We're looking at the sigma-54 interaction domain protein from Bacilli, possibly just one domain of it, and a nanobody built to bind it.

Target sequence, numbered straight along the chain: SNANVGVFVLMHGDSTASSMLKTAQELLGTSIGTAMNMPLTMEVQTMYEQLRNQVITQKESLNNGILLLTDMGSLNSFGNMLFEETGIRTKAITMTSTMIVLEAIRMASVGRSLEDIYQNIQLSFESVVREQFRSSLQK
Starting nanobody, also numbered straight along the chain rather than by an antibody scheme: EVQLVESGGGLVQAGGSLRLSCVASGITLEGHVLAWYRQPPGNERDWVATIFETITIYADSVKGRFTVSRDNAKNTLYLQMNSLEPEDTATYYCWDYDNEIWGQGTLVTVSS

Predicted structure:
Amino acid sequence: SNANVGVFVLMHGDSTASSMLKTAQELLGTSIGTAMNMPLTMEVQTMYEQLRNQVITQKESLNNGILLLTDMGSLNSFGNMLFEETGIRTKAITMTSTMIVLEAIRMASVGRSLEDIYQNIQLSFESVVREQFRSSLQK
Amino acid sequence: EVQLVESGGGLVQAGGSLRLSCVASGITLEGHVLAWYRQPPGNERDWVATIFETITIYADSVKGRFTVSRDNAKNTLYLQMNSLEPEDTATYYCWDYDNEIWGQGTLVTVSS
């Protein structure tokens, strides 16, 4: 089958990633995406190992790359380690909101490339920041 | 003024060992994703090893022979290279993913 970009939502908390992903999936009518919750008591090494195992399990469907959507901290750094260890192109986005999850899986579901999805999300963030800055100068 | 400076390279016989160092100035390495890469003569730069917090990962070609580590107090990344082979001959670079900066490299030559 044709492979889409693999979207993984990784967040601190017992159910934060799964709840956020489920919301986006229900709104779009899709099952695209994998959620991985990191309980606050879990060691970062354990979380990375679990992520790597999930990627290996899905390896045949990840030919078009991996987009990691993370909330904060050390989880954002996993993308570089996944690429080095598995060879699968990976981009990571931090400070992920529900809207970012929604847009990522929407774009993945219609076959957009990893770079295109990543750039689109980054440009949207930059656009908001620039508009906020311009508004403050006009006062 | 932000710099990564590698040292410890040199000429060594096959089967020997070397320890490379990468000292950072202008930045603090603690908490960063740090890596070693190497560039064999006439070839592209290849990934060797990465360290992040307690996680270390290695290219298959060096597993069991190389160990990456860091000393946060000395702001230094290390690569212990054991059981060296002629195929390990390369210029070795350190890389800081957080700041996207390379060191200048240190040459390792392994003679047969």

Everything I describe here, structures and outcomes alike, is what a structure prediction model expects, not something measured, and real binding may look different.

In the first round, two substitutions go into the second binding loop, CDR2, together: Phe52→Leu and Ile55→Trp. In the starting design, Phe52 rests against Ser74, Ser77 and Met81 of the target, while Ile55 sits among Val44, Gln45, Tyr48, Phe78 and Met81. The double variant's predicted binding to the target underperforms that of the starting design, which stays as our working design. The model gives no reliable placement for either new side chain, so there are no new contacts to interpret. One possibility is that Trp, much larger than Ile, is hard to fit here alongside Leu52.

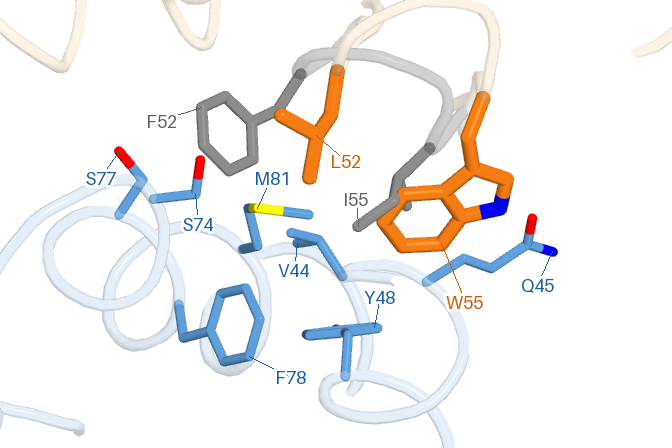
Close-up of Phe52→Leu and Ile55→Trp, with the old side chains in gray, the new ones in orange and target residues including Val44, Tyr48, Ser77 and Met81 in blue. In every panel, a dashed line is a polar contact in that particular model; the discussion ignores those that don't recur across predictions.

Round two keeps Phe52→Leu but pairs it with Ile55→Ser. The same two contact patches are at stake: the serines and Met81 for Phe52, and the broader, greasier group around Tyr48 for Ile55. Relative to the working design, this pair makes the predicted interaction with the target neither stronger nor weaker, so nothing is carried forward. The nanobody shifts its position. Leu52 now touches Val44 and Ser74, and Ser55 keeps only Val44. Tyr97 loses its hydrogen bond to Glu84, while framework residue Trp47 picks up Tyr48 and Met81. Ser is small and polar, so it probably fills the greasy patch poorly, and the new framework contacts may make up for that.

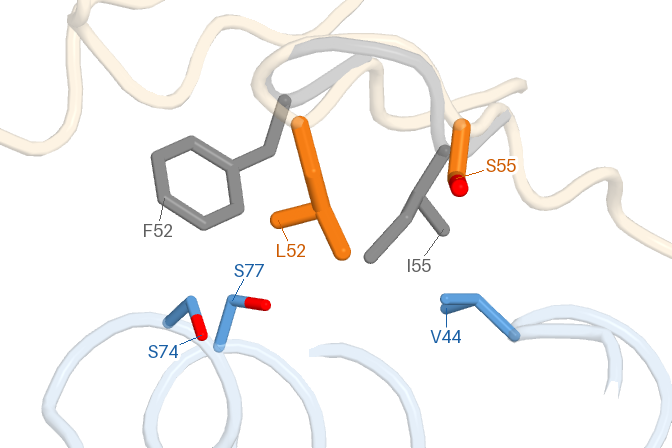
Close-up of Phe52→Leu and Ile55→Ser, with the old binder laid onto the new pose and target residues Val44, Ser74 and Ser77 drawn.

Round three stays in CDR2, with Ile55→Leu and Ile57→Tyr. Ile55 has the contacts we've just seen, and Ile57 packs against Met81 and Glu85. The interface with the target after this pair of substitutions is plausibly much less stable, by the model's estimate, and the working design stands. Neither new residue gets a dependable position. Leu is about as large and as greasy as Ile, so my suspicion falls on Tyr57, which is bulkier and carries a polar hydroxyl. The pair was never split, though, so that remains a suspicion.

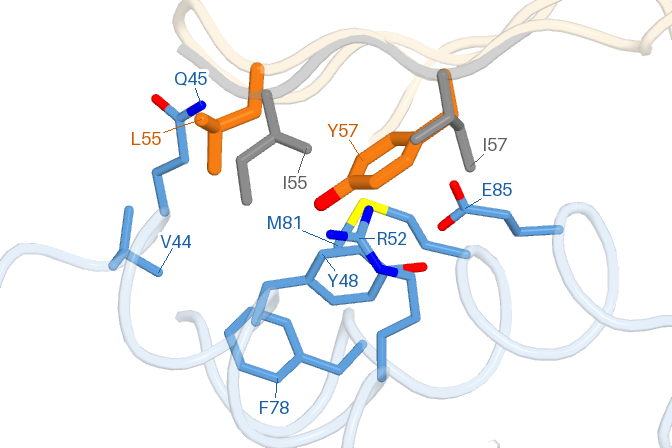
Close-up of Ile55→Leu and Ile57→Tyr, with the variant laid onto the earlier design's pose and target residues including Tyr48, Met81 and Glu85 drawn.

Round four reaches into two loops: Phe52→Asp in CDR2 and Tyr97→Lys in CDR3. Phe52 covers Ser74, Ser77 and Met81. Tyr97 packs on Asn80 and hydrogen-bonds to Glu84. The double variant's predicted binding underperforms the working design, which we keep. Again the model offers no pose we can trust. A charged Asp is a poor replacement for an aromatic ring next to Met81, and that may be part of the trouble. Lys97 could in principle attract the acidic Glu84, but any such benefit doesn't rescue the pair.

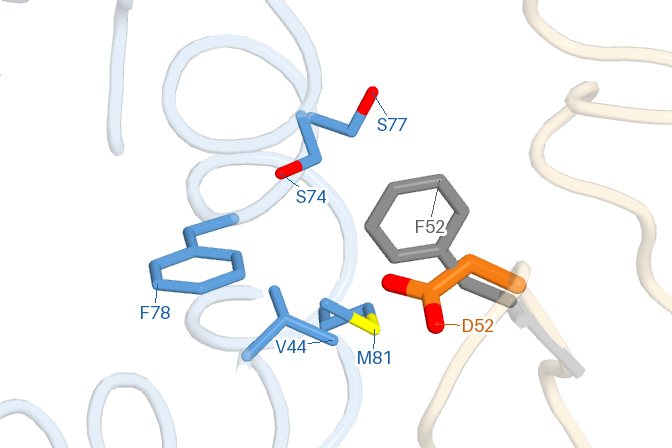
Close-up of Phe52→Asp, with the variant laid onto the earlier design's pose and target residues including Ser74, Ser77 and Met81 drawn.

Round five combines Val33→Leu, in CDR1, with Phe52→Leu. Val33 makes only a glancing contact with Ser77, and Phe52 is in its usual place over Ser74, Ser77 and Met81. Relative to the working design, the two substitutions make the predicted interaction with the target much stronger, and both are carried forward. Leu33 now packs on Ser77, Asn80 and Met81, while Leu52 holds Ser77 and Met81. Ile55 gives up Tyr48. Leu is longer than Val, which plausibly lets position 33 reach the target properly. Leu52 also appeared in rounds one and two without any gain, which points towards Leu33, though Leu33 hasn't been tried alone.

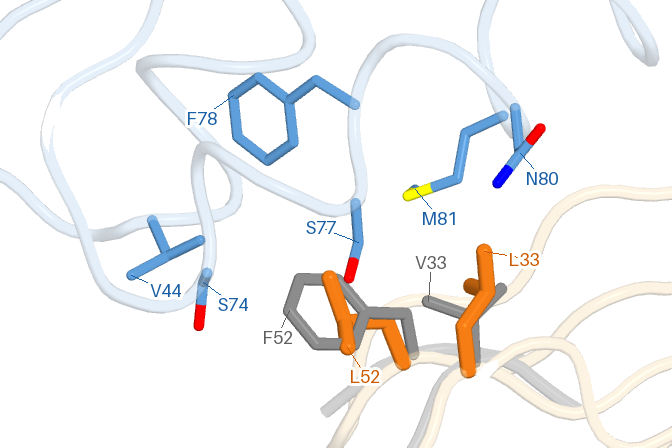
Close-up of Val33→Leu and Phe52→Leu, with target residues including Ser77, Asn80 and Met81 drawn.

Round six starts from that new working design and makes Leu52→Met and Tyr97→Arg. Leu52 packs on Ser77 and Met81, and Tyr97 packs on Asn80 and Glu84 as well as hydrogen-bonding to Glu84. The interface after these substitutions is plausibly far less stable, the model suggests, so both are dropped. No confident arrangement comes back. Arg has the right charge to face Glu84, but it lacks the aromatic ring of Tyr, and losing that ring may cost more than the charge brings.

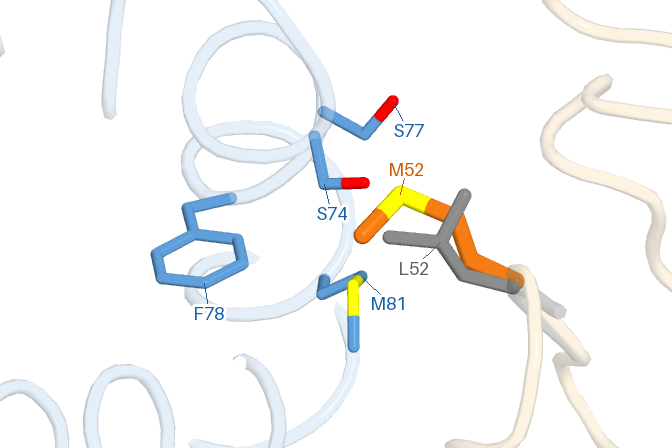
Close-up of Leu52→Met, with the variant laid onto the earlier design's pose and target residues Ser74, Ser77, Phe78 and Met81 drawn.

In round seven we have His32→Asn in CDR1 and Ile55→Trp in CDR2. His32 has no steady contact with the target, and Ile55 now touches Val44, Gln45 and Met81. The double variant's predicted binding parallels that of the working design, and we move on without it. Asn32 makes no steady contact either. Trp55 packs on Gln45, Tyr48 and Met81, so it reaches Tyr48 but lets go of Val44. Meanwhile Trp47 and Thr50 both lose hydrogen bonds to Glu84. The larger aromatic surface of Trp may be paying for those losses.

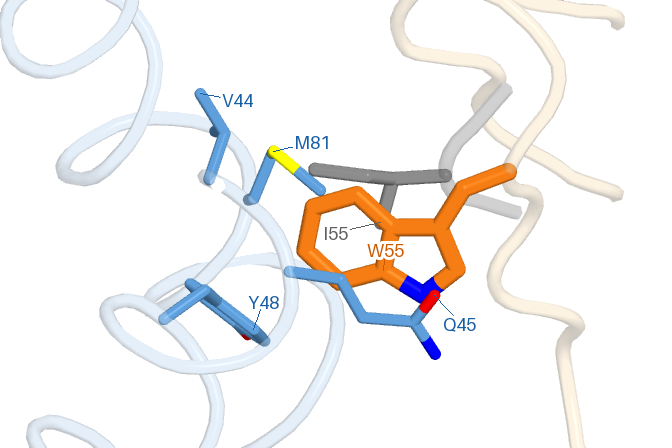
Close-up of Ile55→Trp, with target residues Val44, Gln45, Tyr48 and Met81 drawn.

Round eight brings Ile57→Val and Tyr97→Asn. Ile57 packs on Met81 and Glu85, and Tyr97 has its contacts with Asn80 and Glu84. Relative to the working design, this pair makes the predicted interaction with the target much weaker, and it is set aside. The model can't place either residue with confidence. Both replacements are smaller than what they replace, and Asn also loses the aromatic ring, so lost packing is a reasonable guess.

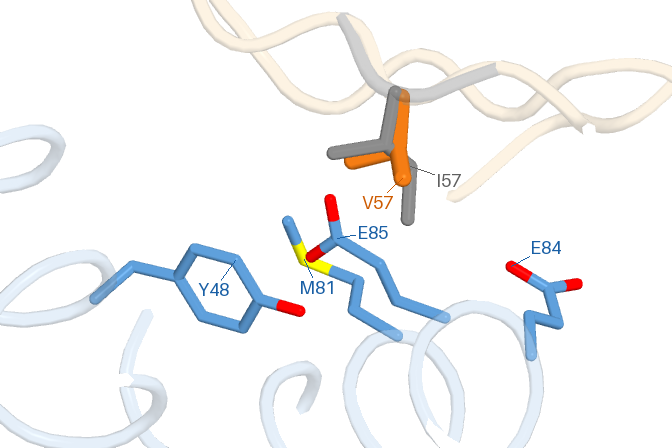
Close-up of Ile57→Val, with the variant laid onto the earlier design's pose and target residues Tyr48, Met81, Glu84 and Glu85 drawn.

Round nine makes Thr50→Asn and Ile57→Tyr, both in CDR2. Thr50 packs on Glu84 and hydrogen-bonds to it, and Ile57 sits against Met81 and Glu85. The interface after the change is plausibly far less stable, on the model's reckoning, and the working design is unchanged. There is no credible pose to read. Both new side chains are larger than the old ones, so crowding may be to blame, but we can't tell which one matters more.

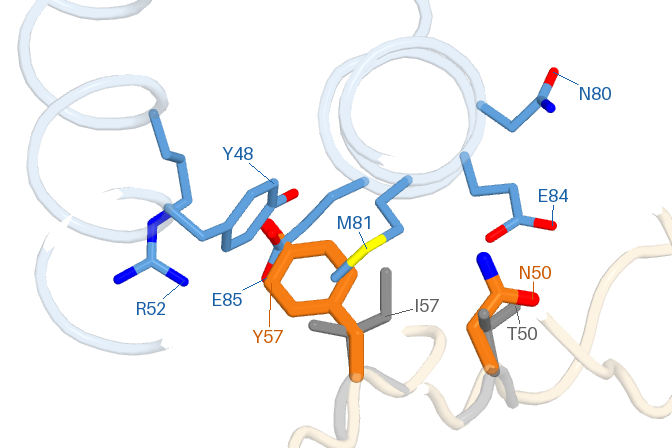
Close-up of Thr50→Asn and Ile57→Tyr, with the variant laid onto the earlier design's pose and target residues including Met81, Glu84 and Glu85 drawn.

Round ten pairs Leu33→Asp with Ile57→Leu. Leu33 packs on Ser77, Asn80 and Met81, and Ile57 on Met81 and Glu85. The double variant's predicted binding falls far short of the working design, so neither substitution stays. Its contacts can't be read with confidence. Asp puts a negative charge where a greasy side chain was resting against Met81, and that is the likelier problem, although Leu57 isn't cleared.

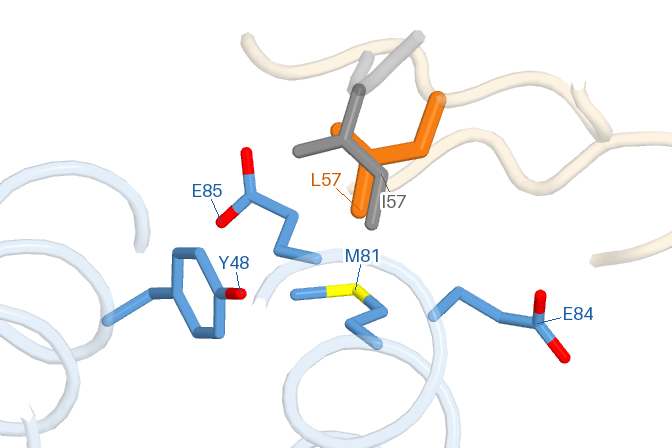
Close-up of Ile57→Leu, with target residues Tyr48, Met81, Glu84 and Glu85 drawn.

Round eleven has Thr50→Asp and Leu52→Met. Thr50 is the residue bonded to Glu84, and Leu52 packs on Ser77 and Met81. Relative to the working design, these substitutions make the predicted interaction much weaker, and we leave them behind. Nothing about the new placement is certain. Asp50 would bring a negative charge up to the negative Glu84, and like charges repel, which could explain the drop.

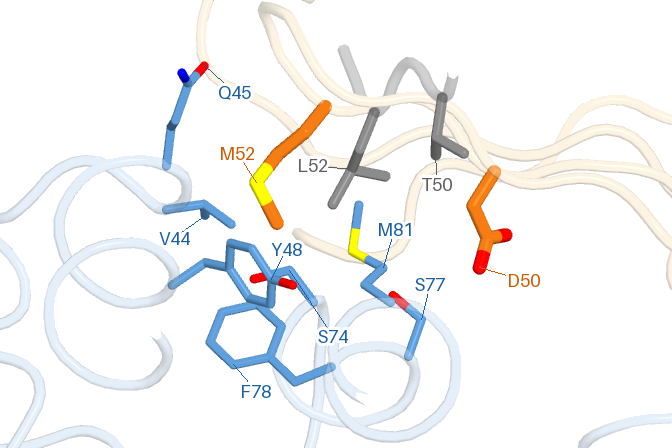
Close-up of Thr50→Asp and Leu52→Met, with target residues including Ser74, Ser77 and Met81 drawn.

Round twelve makes Gly31→Tyr in CDR1 and brings back Ile55→Trp. Gly31 has no steady contact with the target, and Ile55 packs on Val44, Gln45 and Met81. The interface after this pair is plausibly more stable, according to the model, and both substitutions join the working design. Trp55 keeps all three contacts and adds Tyr48, which suits a large aromatic side chain. Trp47 and Thr50 again lose their hydrogen bonds to Glu84. Tyr31 doesn't steadily touch the target, so the contacts don't show what it contributes.

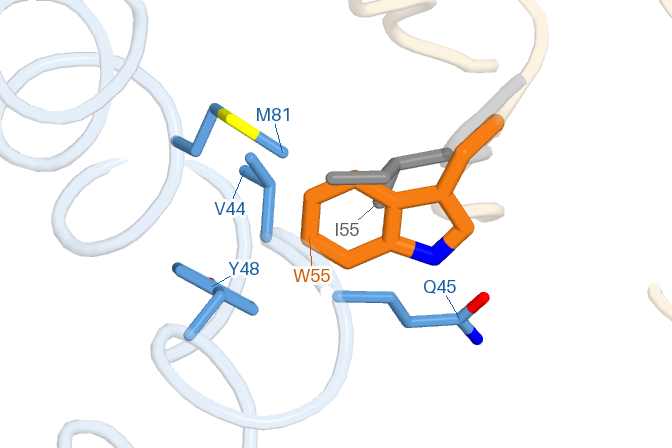
Close-up of Ile55→Trp, with target residues Val44, Gln45, Tyr48 and Met81 drawn.

Round thirteen tries Leu33→Asn together with the reversal Trp55→Ile. Leu33 packs on Ser77, Asn80 and Met81; Trp55 covers Val44, Gln45, Tyr48 and Met81. The double variant's predicted binding greatly underperforms the working design, which keeps Leu33 and Trp55. We get no firm pose. Ile55 served well enough in earlier working designs, so the polar Asn33 is the stronger suspect, being a poor match for Met81.

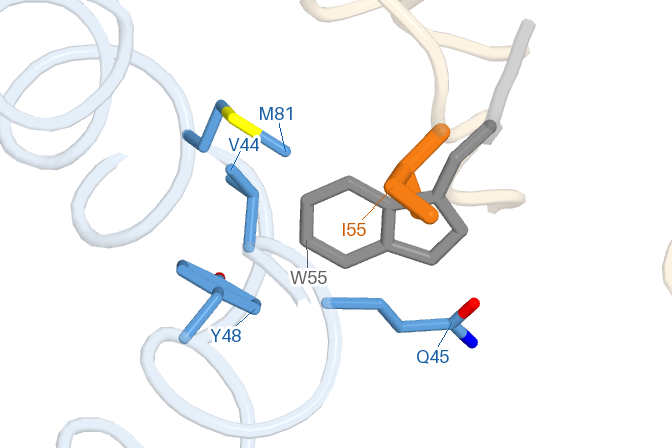
Close-up of Trp55→Ile, with the variant laid onto the earlier design's pose and target residues Val44, Gln45, Tyr48 and Met81 drawn.

Round fourteen has Thr28→Ile in CDR1 and Tyr97→His in CDR3. Thr28 has no steady contact, and Tyr97 packs on Asn80 and hydrogen-bonds to Glu84. Relative to the working design, the pair makes the predicted interaction with the target stronger, and both are carried forward. His97 keeps both of Tyr97's contacts, plausibly because it too is aromatic and able to hydrogen-bond. Trp47 and Thr50 regain their hydrogen bonds to Glu84, while Leu33 lets go of Asn80. Ile28 makes no steady contact, so its share is unclear.

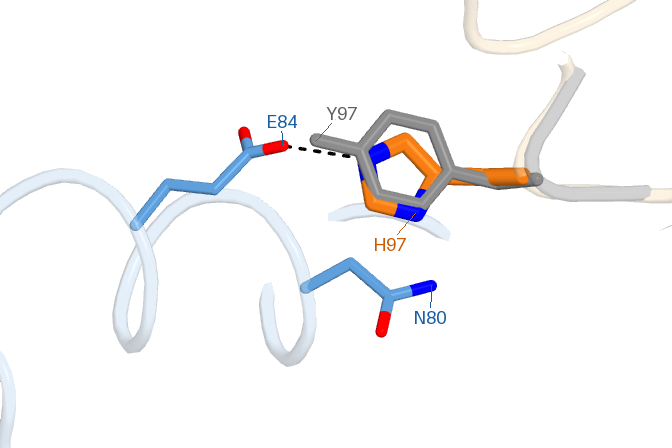
Close-up of Tyr97→His, with target residues Asn80 and Glu84 drawn.

Round fifteen makes Leu52→Phe and Ile57→Tyr. Leu52 packs on Ser77 and Met81, and Ile57 now packs on Tyr48 and Met81. The interface after these substitutions is plausibly far less stable, the model indicates, and the working design holds. No sound placement emerges. Phe52 was acceptable in the starting design, but there its neighbours were the smaller Val33 and Ile55. Two bulkier side chains may simply be too much here.

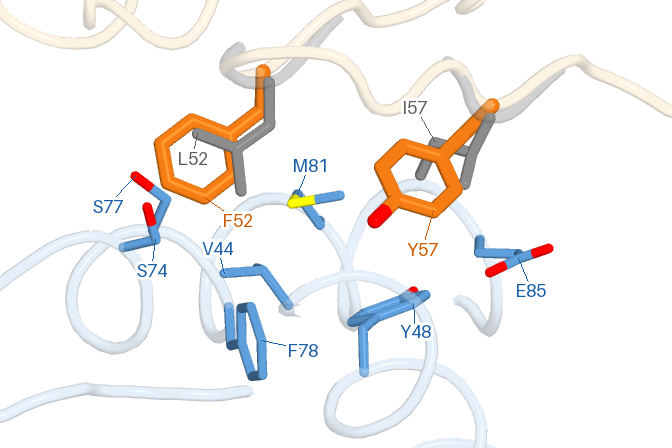
Close-up of Leu52→Phe and Ile57→Tyr, with the variant laid onto the earlier design's pose and target residues including Tyr48, Ser77 and Met81 drawn.

So the best design overall is the one from round fourteen, predicted to bind far better than the start. It carries Ile28, Tyr31, Leu33, Leu52, Trp55 and His97.

Best design: EVQLVESGGGLVQAGGSLRLSCVASGIILEYHLLAWYRQPPGNERDWVATILETWTIYADSVKGRFTVSRDNAKNTLYLQMNSLEPEDTATYYCWDHDNEIWGQGTLVTVSS

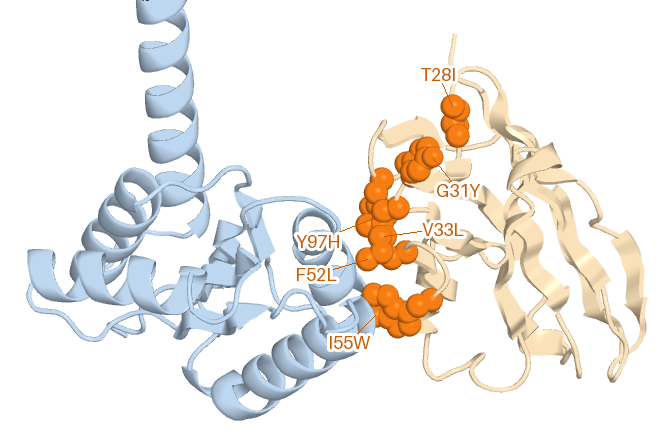
The whole final complex, with the target in pale blue, the binder in pale orange and the side chains that differ from the start as orange spheres.

What does this target want from a binder? The predictions favor a greasy centre around Met81, bordered by hydrogen bonds to Glu84. At 33, Leu looks best, and the polar or charged Asn and Asp both sit in failing pairs. At 52, Leu works alongside Leu33; Asp and Met appear only in losing pairs, and Phe seems to depend on its neighbours. At 55, a broad Trp reaching Val44, Gln45, Tyr48 and Met81 is favored, with Ile a workable second choice.

Position 57 is best left as Ile: Tyr, Val and Leu all come with large predicted losses, though never tested alone. At 50, keep the small Thr beside Glu84, and be especially wary of Asp. At 97, the predictions favor an aromatic residue that can hydrogen-bond, Tyr or His. Lys and Arg don't pay off in their pairs, despite the attraction their charge might offer Glu84. Tyr31 and Ile28 arrive with winning partners but touch nothing steadily, so treat them as passengers that may or may not be helping.